# Designing an antibody Fv against Protocadherin-16

The target is a cadherin domain of human Protocadherin-16.

Target sequence: PLNLLSTSVAENQPPGTLVTTLHAIDGDAGAFGRLRYSLLEAGPGPEGREAFALNSSTGELRARVPFDYEHTESFRLLVGAADAGNLSASVTVSVLVTGEDEYDPVF

Starting design: VH: EVQLVQSGAEVKKPGESLKISCKGSGYTNPFFDIGWVRQMPGKGLEWMGMIAMKSLFTYYSEKFKVQVTISADKSISTAYLQWSSLKASDTAMYYCARIEPFLIYAMDYWGQGTLVTVSS VL: DIVMTQTPLSLSVTPGQPASISCRSSQSLYLYGASTDLHWYLQKPGQSPQLLIYEVSIRFSGVPDRFSGSGSGTDFTLKISRVEAEDVGVYYCMQSTYRPYTFGQGTKVEIK

Predicted complex (target, then binder):
């Protein structure tokens, strides 16, 4: 069973940075279901889907772009897992972009 | 089995409006898009845009953004492609296809096509 | 927009002989270990396009194993190990990495 999953990633991380790894457990005890993962929805806006790369086999979710806290503070993703093309489970992933609150000292 | 059935061929005059349809059946979940593809006579395939059937979000290729409107009626599993004022250059075959996220947004099932002929 | 360039644009093949079609993207389709969104379609004469291969190399349901796909980055290839009469038509690659999705210009395969 998939739940709401919360994770974070710092702004300005390089493309390819691992955000999280998704692992669906759908209650089928050890069946050789070859679950495929897909990003079903992503927000805010359609650009959210193009901000992430999802490995359909491993469930690894990575950033495709450096995130900008000032532009987008968080993303909400719906990730599905399917067995032989049938949707088995889904999870909402809340990705918080953490800001780098860096101020140079003023002397 | 997923099937997409398009409305029939149309013969129109320049300046007329037109709305063609793409009705789907056999879906197992609502998380897919319907994409529209144009094929001008003797030419290749051009991706026009899509509508997400769950959310009704639309995306248009810039070339087509002001030329057509994509819409859907979820209650009858039907997507639409619409012109407010046809031009002779709109003469083409128009396909709808399902964009499947689990096939990494491949278009796995296609309608039979709707031939639109615009002539004076 | 990502431009997909196919070579050759036309191919005449003796039945039973292999065929190879190249598709090159104007930008890398690499997604940091994620699935690569490159697909191949066949449009037989008078028919709608049909999906042959998705995700570079995975054959769609019902597609014969004489069809295979390979490639990465910007360079992708569709191979037909033994062309049959039913394989005649126009082959298109398509990328779905970035919207708008874009097709190659097509490769017409004919029997010699």
């Amino acid at each position: 069973p998939l739940n709401l999953l919360s994770t974070s990633v710092a702004e300005n991380q390089p493309p390819g940075t691992l955000v999280t790894t998704l692992h669906a457990i759908d209650g089928d005890a050890g069946a050789f279901g070859r679950l495929r993962y897909s990003l079903l929805e992503a927000g805010p806006g359609p650009e959210g889907r193009e901000a992430f790369a999802l490995n359909s086999s491993t469930g690894e979710l990575r950033a495709r772009v450096p995130f900008d806290y000032e532009h987008t503070e968080s993303f909400r993703l719906l990730v599905g897992a399917a067995d032989a093309g049938n949707l088995s489970a889904s999870v909402t992933v809340s990705v918080l972009v953490t800001g780098e609150d860096e101020y140079d000292p003023v002397f | 089995e997923v099937q997409l059935v398009q409305s029939g061929a149309e013969v129109k005059k320049p300046g007329e409006s037109l709305k063609i349809s793409c009705k789907g059946s056999g879906y197992t979940n609502p998380f897919f898009d319907i994409g529209w593809v144009r094929q001008m006579p003797g030419k290749g395939l051009e991706w026009m845009g899509m509508i997400a059937m769950k959310s009704l979000f639309t995306y248009y290729s810039e070339k087509f953004k002001v030329q057509v409107t994509i819409s859907a009626d979820k209650s009858i599993s039907t997507a639409y492609l619409q012109w407010s004022s046809l031009k002779a250059s709109d003469t083409a075959m128009y396909y709808c296809a399902r964009i499947e996220p689990f096939l990494i947004y491949a278009m796995d099932y296609w309608g039979q096509g709707t031939l639109v002929t615009v002539s004076s | 927009d990502i431009v997909m360039t196919q070579t050759p644009l036309s191919l005449s093949v003796t039945p039973g002989q292999p065929a190879s079609i190249s598709c090159r993207s104007s930008q890398s389709l690499y997604l940091y270990g994620a699935s690569t969104d490159l697909h191949w379609y066949l449009q037989k004469p008078g028919q709608s396009p049909q999906l042959l291969i998705y995700e570079v190399s995975i054959r769609f349901s019902g597609v014969p194993d004489r069809f295979s796909g390979s490639g990465s980055g910007t360079d992708f290839t569709l191979k037909i190990s033994r062309v049959e009469a039913e394989d005649v038509g126009v082959y298109y690659c398509m990328q779905s990495t970035y919207r708008p999705y874009t097709f190659g210009q097509g490769t017409k395969v004919e029997i010699k």

All structures and binding outcomes here are computational predictions, and none has been measured.

## The sheet around target Leu40 and nearby Arg49

Round 1 combines VH Pro101→Phe in CDR-H3 with VL Glu55→Ser in CDR-L2 (each chain is numbered sequentially). Note that the pair weakens predicted affinity, so the starting design remains the incumbent, the best so far. Like proline, VH Phe101 rests against target Leu40 and hydrogen-bonds through its backbone to target Ser38. VL Ser55, however, loses the glutamate's salt bridge to target Arg36. That loss is a plausible cause, though neither replacement is tested alone.

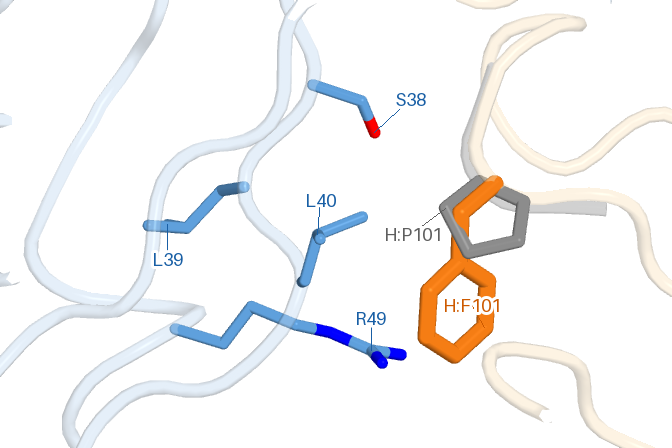
VH Pro101→Phe, with the old side chain gray, the new one orange, and target Ser38, Leu39, Leu40 and Arg49 blue. Only one of the repeated predictions is pictured each time, with dashes for its possible hydrogen bonds; a bond that most other predictions lack is treated as absent in the text.

In round 2, if the binder is given VH Asp33→Tyr in CDR-H1, it is expected to bind slightly better, and this variant becomes the incumbent. The aspartate's salt bridge to target Arg49 gives way to a hydrogen bond from tyrosine to the backbone of target Leu40. Meanwhile, VL Asp37 forms its own salt bridge to that arginine. A charged contact may be affordable to lose when another residue takes it over.

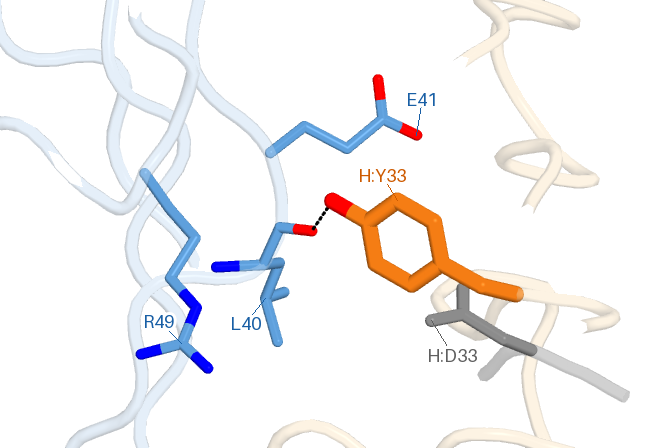
VH Asp33→Tyr beside target Leu40, Glu41 and Arg49.

Round 3 tries VL Ser96→Asp in CDR-L3. This variant is predicted to bind about as well as the incumbent, so serine stays. Aspartate keeps the backbone hydrogen bond to target Arg49 and adds a salt bridge. The arginine already has an acidic partner, and another may barely repay the cost of stripping water from a carboxylate.

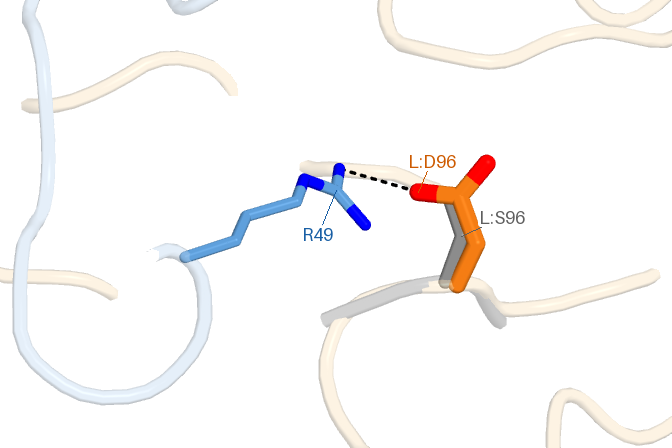
VL Ser96→Asp beside target Arg49.

Assuming the binder acquires VH Tyr33→Lys in round 4, the complex is predicted to be less stable, and tyrosine is retained. Lysine only grazes target Leu40 and loses the hydrogen bond to its backbone. A flexible, positively charged chain probably fits this spot near target Arg49 less well than a rigid ring bearing a hydroxyl.

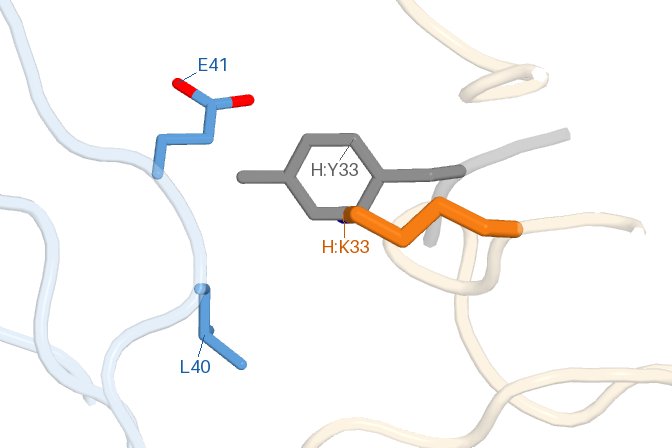
VH Tyr33→Lys beside target Leu40 and Glu41.

## The CDR1 loops and CDR-L3

Round 5 makes VL Tyr32→Gln in CDR-L1. The variant's modelled engagement with the target remains steady, and the incumbent stands. Tyrosine lies against the target loop at Pro15 and Gly16, whereas glutamine merely brushes target Arg62. Aromatic rings often pair well with proline, but this contact seems dispensable. The hydrogen bond from VH Tyr33 also disappears, so that bond alone may not explain the preference for tyrosine there.

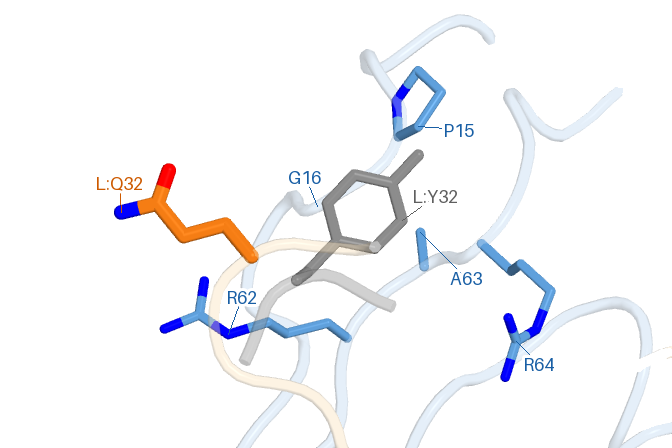
VL Tyr32→Gln near target Pro15, Gly16, Arg62 and Arg64.

Round 6 pairs VH Phe31→Met in CDR-H1 with VL Thr97→His in CDR-L3. Note that together they slightly improve predicted affinity, and both are carried forward. Methionine keeps the hydrophobic contacts with target Leu40 and Leu78 but no longer reaches target Leu87. Threonine holds target Arg64 only through a backbone hydrogen bond; histidine keeps this, adds a side-chain hydrogen bond and leans against the arginine. This round alone cannot divide the credit.

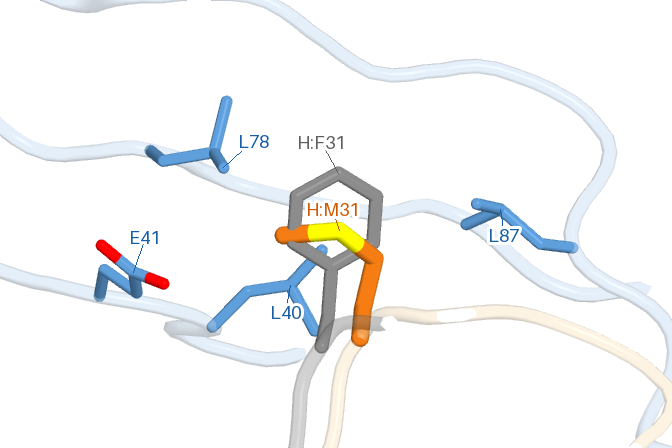
VH Phe31→Met among target Leu40, Glu41, Leu78 and Leu87.

In round 7, if the binder is given VL Arg99→Lys in CDR-L3, it is expected to bind no differently, so arginine stays. Both residues make a salt bridge and a backbone hydrogen bond to target Glu50. Lysine gives up the hydrogen bond to the backbone of target Pro46, but pairs with target Glu41 and touches target Glu47. Either long, positive side chain appears to suit this acidic region.

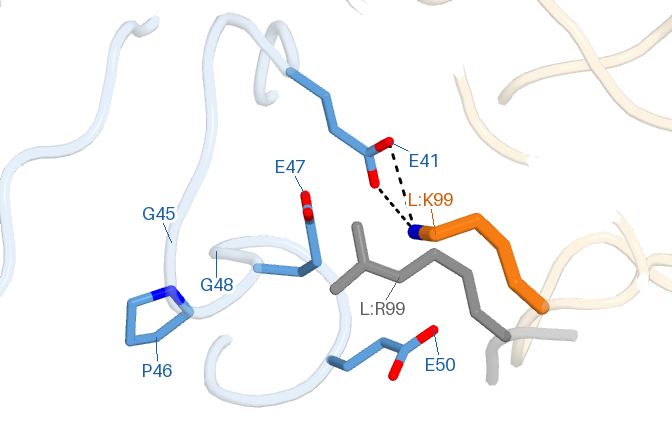
VL Arg99→Lys near target Glu41, Pro46, Glu47 and Glu50.

The VH Met31→Ile variant of round 8 is predicted to bind about as well as the incumbent, and it is not adopted. Isoleucine meets target Leu40 and Leu78 just as methionine does. These strand leucines seem to accept hydrophobic partners of different shapes, whether flexible or branched.

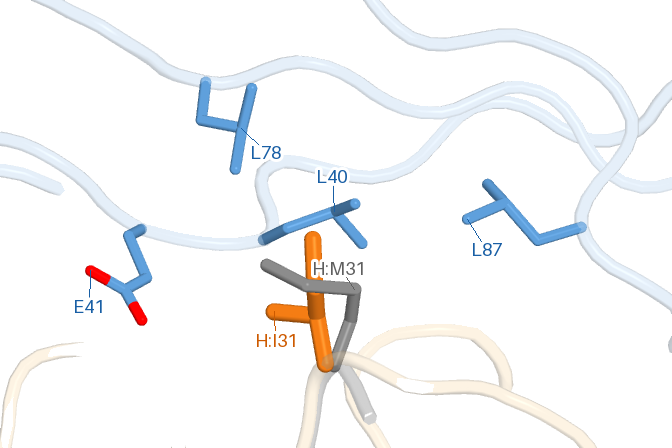
VH Met31→Ile among target Leu40, Glu41, Leu78 and Leu87.

Assuming the binder acquires both VL His97→Thr and VL Arg99→Ser in round 9, the complex is expected to be less stable, and neither is kept. The backbone hydrogen bonds to target Arg64 and Glu50 survive. The side-chain contacts do not, including histidine's hold on target Arg64 and the salt bridge to target Glu50. Either replacement could account for the decline.

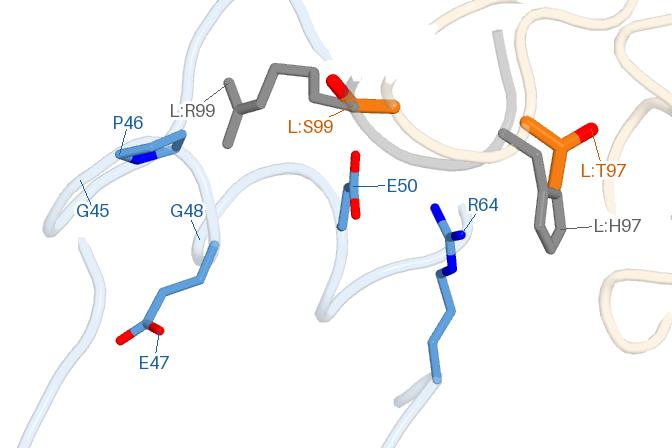
VL Arg99→Ser and VL His97→Thr near target Pro46, Glu47, Glu50 and Arg64.

Round 10 makes VL His97→Thr alone. The variant's predicted engagement with the target fades, so histidine stays. Threonine again retains only the backbone hydrogen bond to target Arg64, and VL Tyr32 also loses touch with that arginine. Because VH Met31 is still present, this reversal isolates a contribution from histidine to the gain in round 6. It leaves the cost of serine at VL position 99 unresolved.

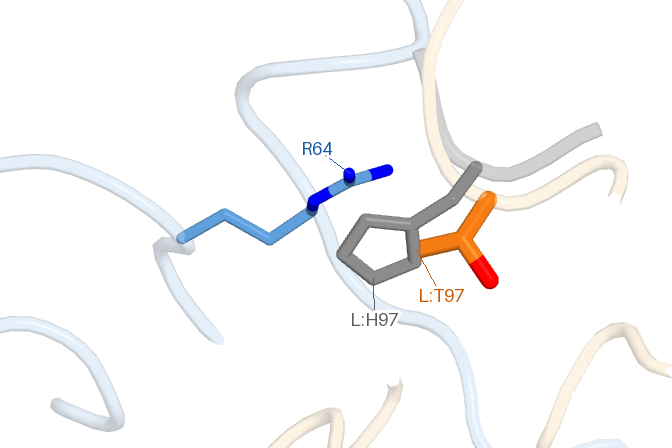
VL His97→Thr beside target Arg64.

## The target's leucine patch and Arg64 loop

Round 11 combines VH Met31→Tyr with VH Phe57→Arg in CDR-H2. Note that the pair slightly improves predicted affinity and gives a new incumbent. Tyrosine covers target Leu40 and Leu78 and regains Leu87, which the original phenylalanine also reaches. VH Phe57 has no persistent contact, whereas arginine donates a hydrogen bond to the backbone of target Ala42. Broader hydrophobic cover and the new polar contact may both help, but their effects are not separated.

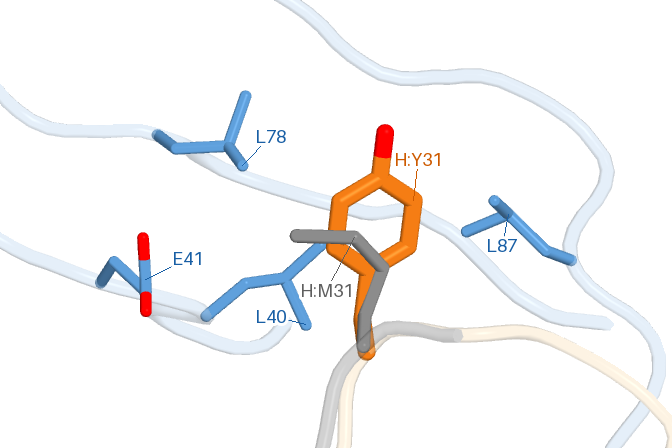
VH Met31→Tyr among target Leu40, Glu41, Leu78 and Leu87.

In round 12, if the binder is given VL Ala34→Thr in CDR-L1 together with VL His97→Tyr, it is expected to bind no differently, and the incumbent stands. Threonine fits against target Asn55, which alanine only skims. Tyrosine trades histidine's side-chain hydrogen bond for close packing with target Arg64. Another ring may therefore serve at this position, although the two replacements could also offset each other.

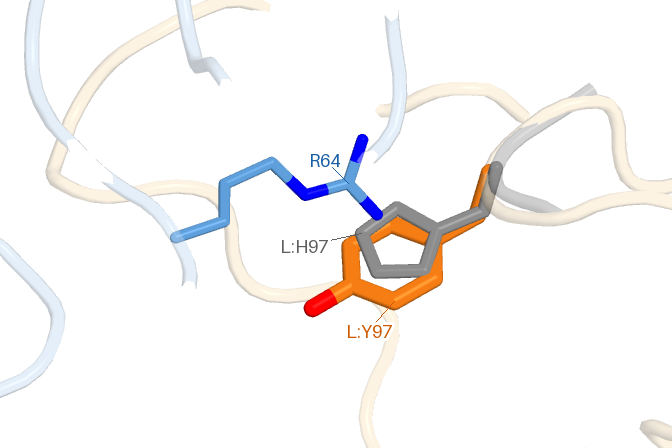
VL His97→Tyr beside target Arg64.

Round 13 joins VL Tyr32→Ser with VL His97→Asp. This variant is predicted to bind less avidly than the incumbent and is dropped. Serine abandons the ring's contacts with target Pro15, Gly16 and Arg64, and scarcely reaches target Arg62. Aspartate forms a salt bridge to target Arg64 in place of histidine's backbone and side-chain hydrogen bonds. Charge pairing apparently fails to cover the combined losses, but neither replacement can be blamed alone.

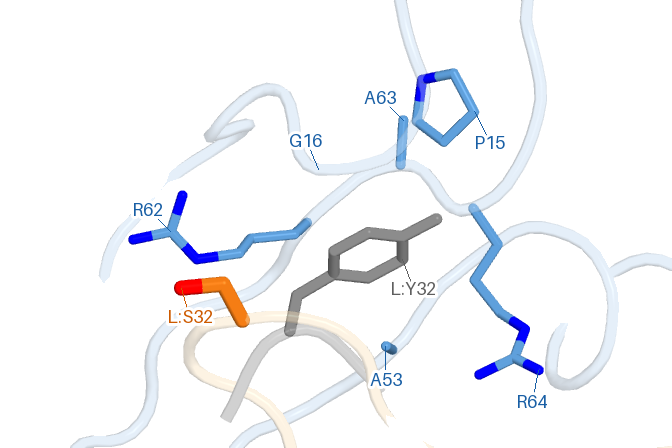
VL Tyr32→Ser near target Pro15, Gly16, Arg62 and Arg64.

Round 14 tests VL His97→Thr with VH Tyr31 and VH Arg57 now in place. Assuming the binder acquires it, the modelled complex is less stable, so histidine is retained. The side-chain hydrogen bond to target Arg64 disappears while the backbone bond persists. Seeing the same preference in two backgrounds makes it more convincing.

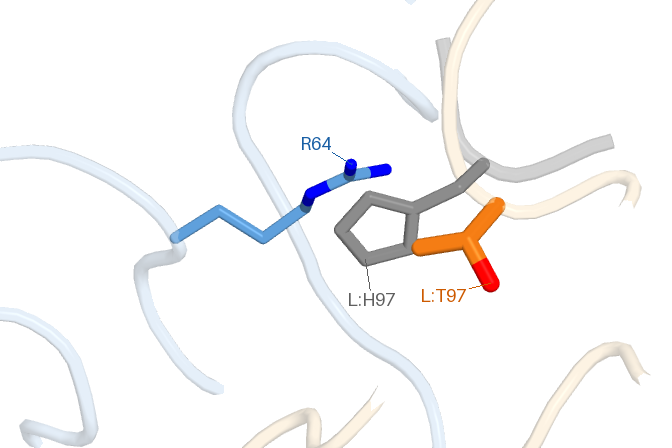
VL His97→Thr with target Arg64.

## CDR-H3 on the target's strands

Round 15 makes VH Phe102→Leu. The variant's computed engagement with the target remains steady, and phenylalanine stays. The ring spreads across target Arg36, Tyr37, Ser38, Leu40, Gly80, Ala81, Ala82 and Leu87, and the residue's backbone hydrogen-bonds to target Arg36. Leucine keeps only the contact with target Ala82. The contacts do not explain why so large a loss is tolerated.

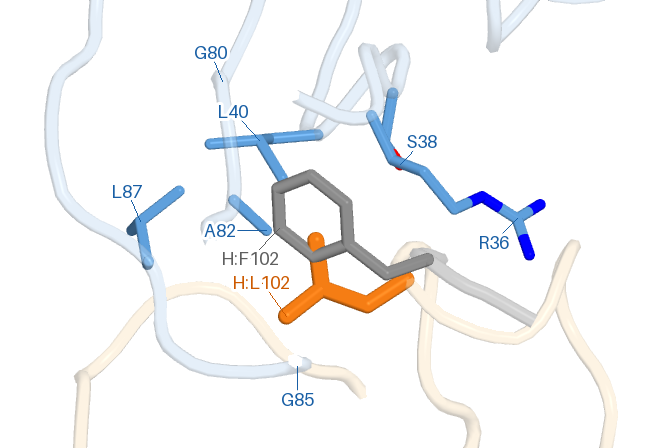
VH Phe102→Leu near target Arg36, Ser38, Leu40, Ala82 and Leu87.

Round 16 tries VH Phe102→Met. Note that it leaves predicted affinity as it is, so the incumbent is unchanged. Methionine preserves the backbone hydrogen bond to target Arg36 and touches target Leu87, losing the ring's other contacts. Taken with leucine, this suggests that a sizeable hydrophobic side chain is enough here. A residue with many contacts is not necessarily irreplaceable.

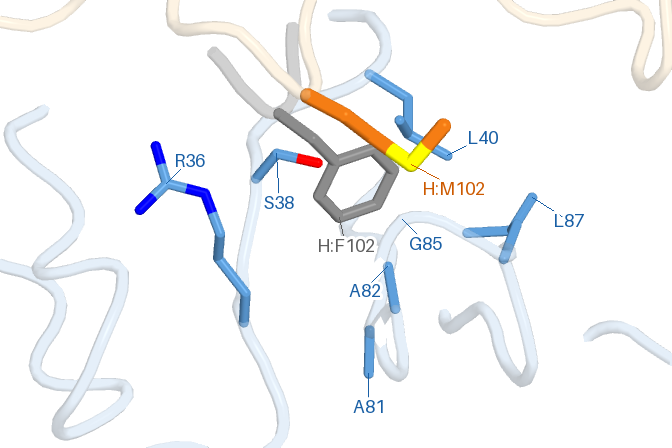
VH Phe102→Met near target Arg36, Ser38, Leu40, Ala82 and Leu87.

## The light chain at target Arg64 and Ser56

In round 17, if the binder is given VL His97→Lys, it is expected to bind no differently, and histidine stays. Lysine keeps only the backbone hydrogen bond to target Arg64, just as threonine does, yet escapes threonine's penalty. Histidine's side-chain bond therefore cannot be the whole explanation. The position may prefer a longer side chain without threonine's branch near the backbone, though the contacts do not establish this.

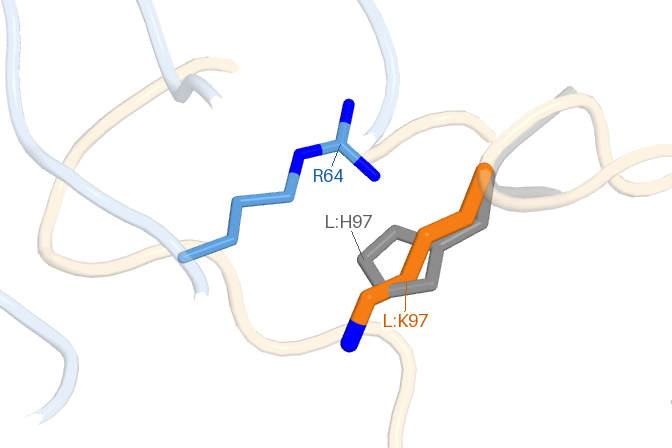
VL His97→Lys beside target Arg64.

Round 18 makes VL Ser35→Asp in CDR-L1. This variant is predicted to bind slightly more avidly than the incumbent, and it takes over. Serine hydrogen-bonds to the side chain of target Ser56, while aspartate engages both the side chain and the backbone of that loop residue. A carboxylate, with its paired acceptor oxygens, plausibly suits this site better than a hydroxyl does.

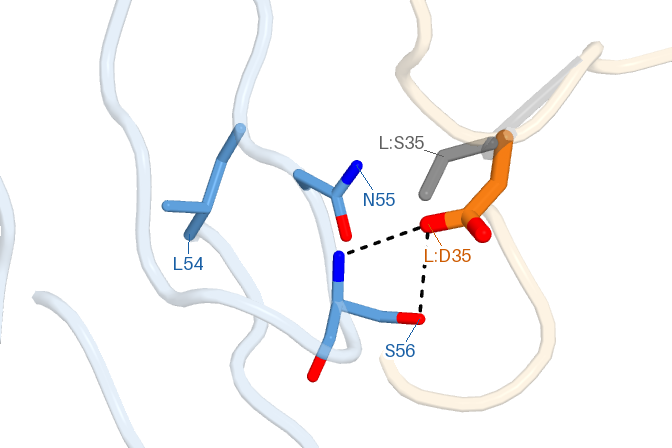
VL Ser35→Asp beside target Leu54, Asn55 and Ser56.

Assuming the binder acquires VL Leu31→Ile and VL Asp35→Thr in round 19, both in CDR-L1, the complex is predicted to be less stable, and neither is kept. Isoleucine preserves leucine's contacts with target Ala53 and Arg64. Threonine loses the hydrogen bonds to target Ser56 and hardly meets it. That loss is the more evident explanation, although an effect of isoleucine's shape cannot be excluded.

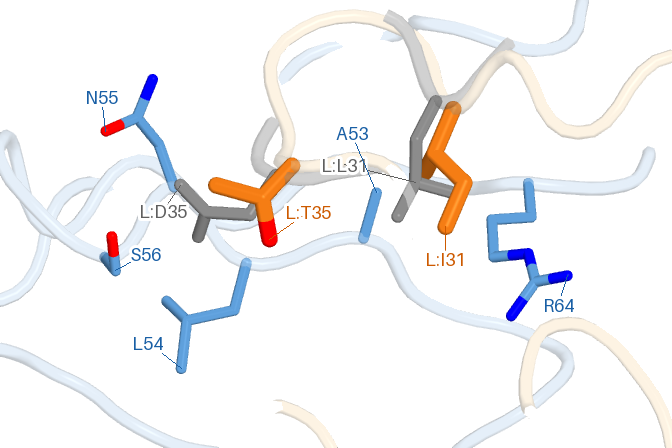
VL Leu31→Ile and VL Asp35→Thr near target Ala53, Asn55, Ser56 and Arg64.

## The interface as a whole

The best design overall is the incumbent from round 18. Relative to the start, it carries VH Phe31→Tyr, VH Asp33→Tyr, VH Phe57→Arg, VL Ser35→Asp and VL Thr97→His. Each accepted step is slight, yet the result is predicted to bind far better than the starting design, and its interface is modelled with confidence.

Final design: VH: EVQLVQSGAEVKKPGESLKISCKGSGYTNPYFYIGWVRQMPGKGLEWMGMIAMKSLRTYYSEKFKVQVTISADKSISTAYLQWSSLKASDTAMYYCARIEPFLIYAMDYWGQGTLVTVSS VL: DIVMTQTPLSLSVTPGQPASISCRSSQSLYLYGADTDLHWYLQKPGQSPQLLIYEVSIRFSGVPDRFSGSGSGTDFTLKISRVEAEDVGVYYCMQSHYRPYTFGQGTKVEIK

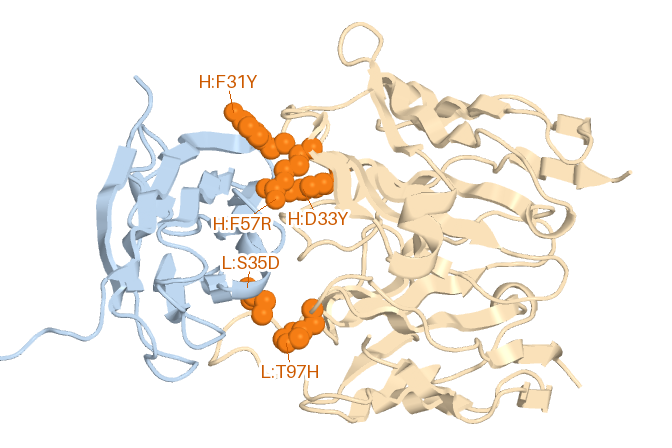
The whole final complex, with the target pale blue, the binder pale orange and the side chains that differ from the start as orange spheres.

On the target's strands, the predictions favor hydrophobic cover edged with hydrogen bonds. VH Tyr31 spans target Leu40, Leu78 and Leu87, while VH position 102 accepts phenylalanine, leucine or methionine. At VH position 33, tyrosine is preferred to aspartate or lysine. It joins VH Arg57 and VH Tyr105 in bonding to the target backbone between Leu39 and Gly45, although VH Arg57 and VH Tyr31 are supported only as a pair.

In the light chain, the predictions favor aspartate at VL position 35, facing target Ser56, and histidine at VL position 97, facing target Arg64, where lysine and possibly tyrosine also serve. VL position 99 suits arginine or lysine beside target Glu50. The acidic VL Asp37 and VL Glu55 complement target Arg49 and Arg36, respectively.

The clearest things to avoid are lysine at VH position 33 and threonine at VL position 97. Paired replacements also counsel caution about removing the charge at VL position 35 or 55, or shrinking VL positions 32 and 97 together. Finally, an added salt bridge is no guarantee of better predicted binding: on this target, the gains tend to accompany side chains that reach a nearby hydrogen-bonding partner, often in the target's backbone.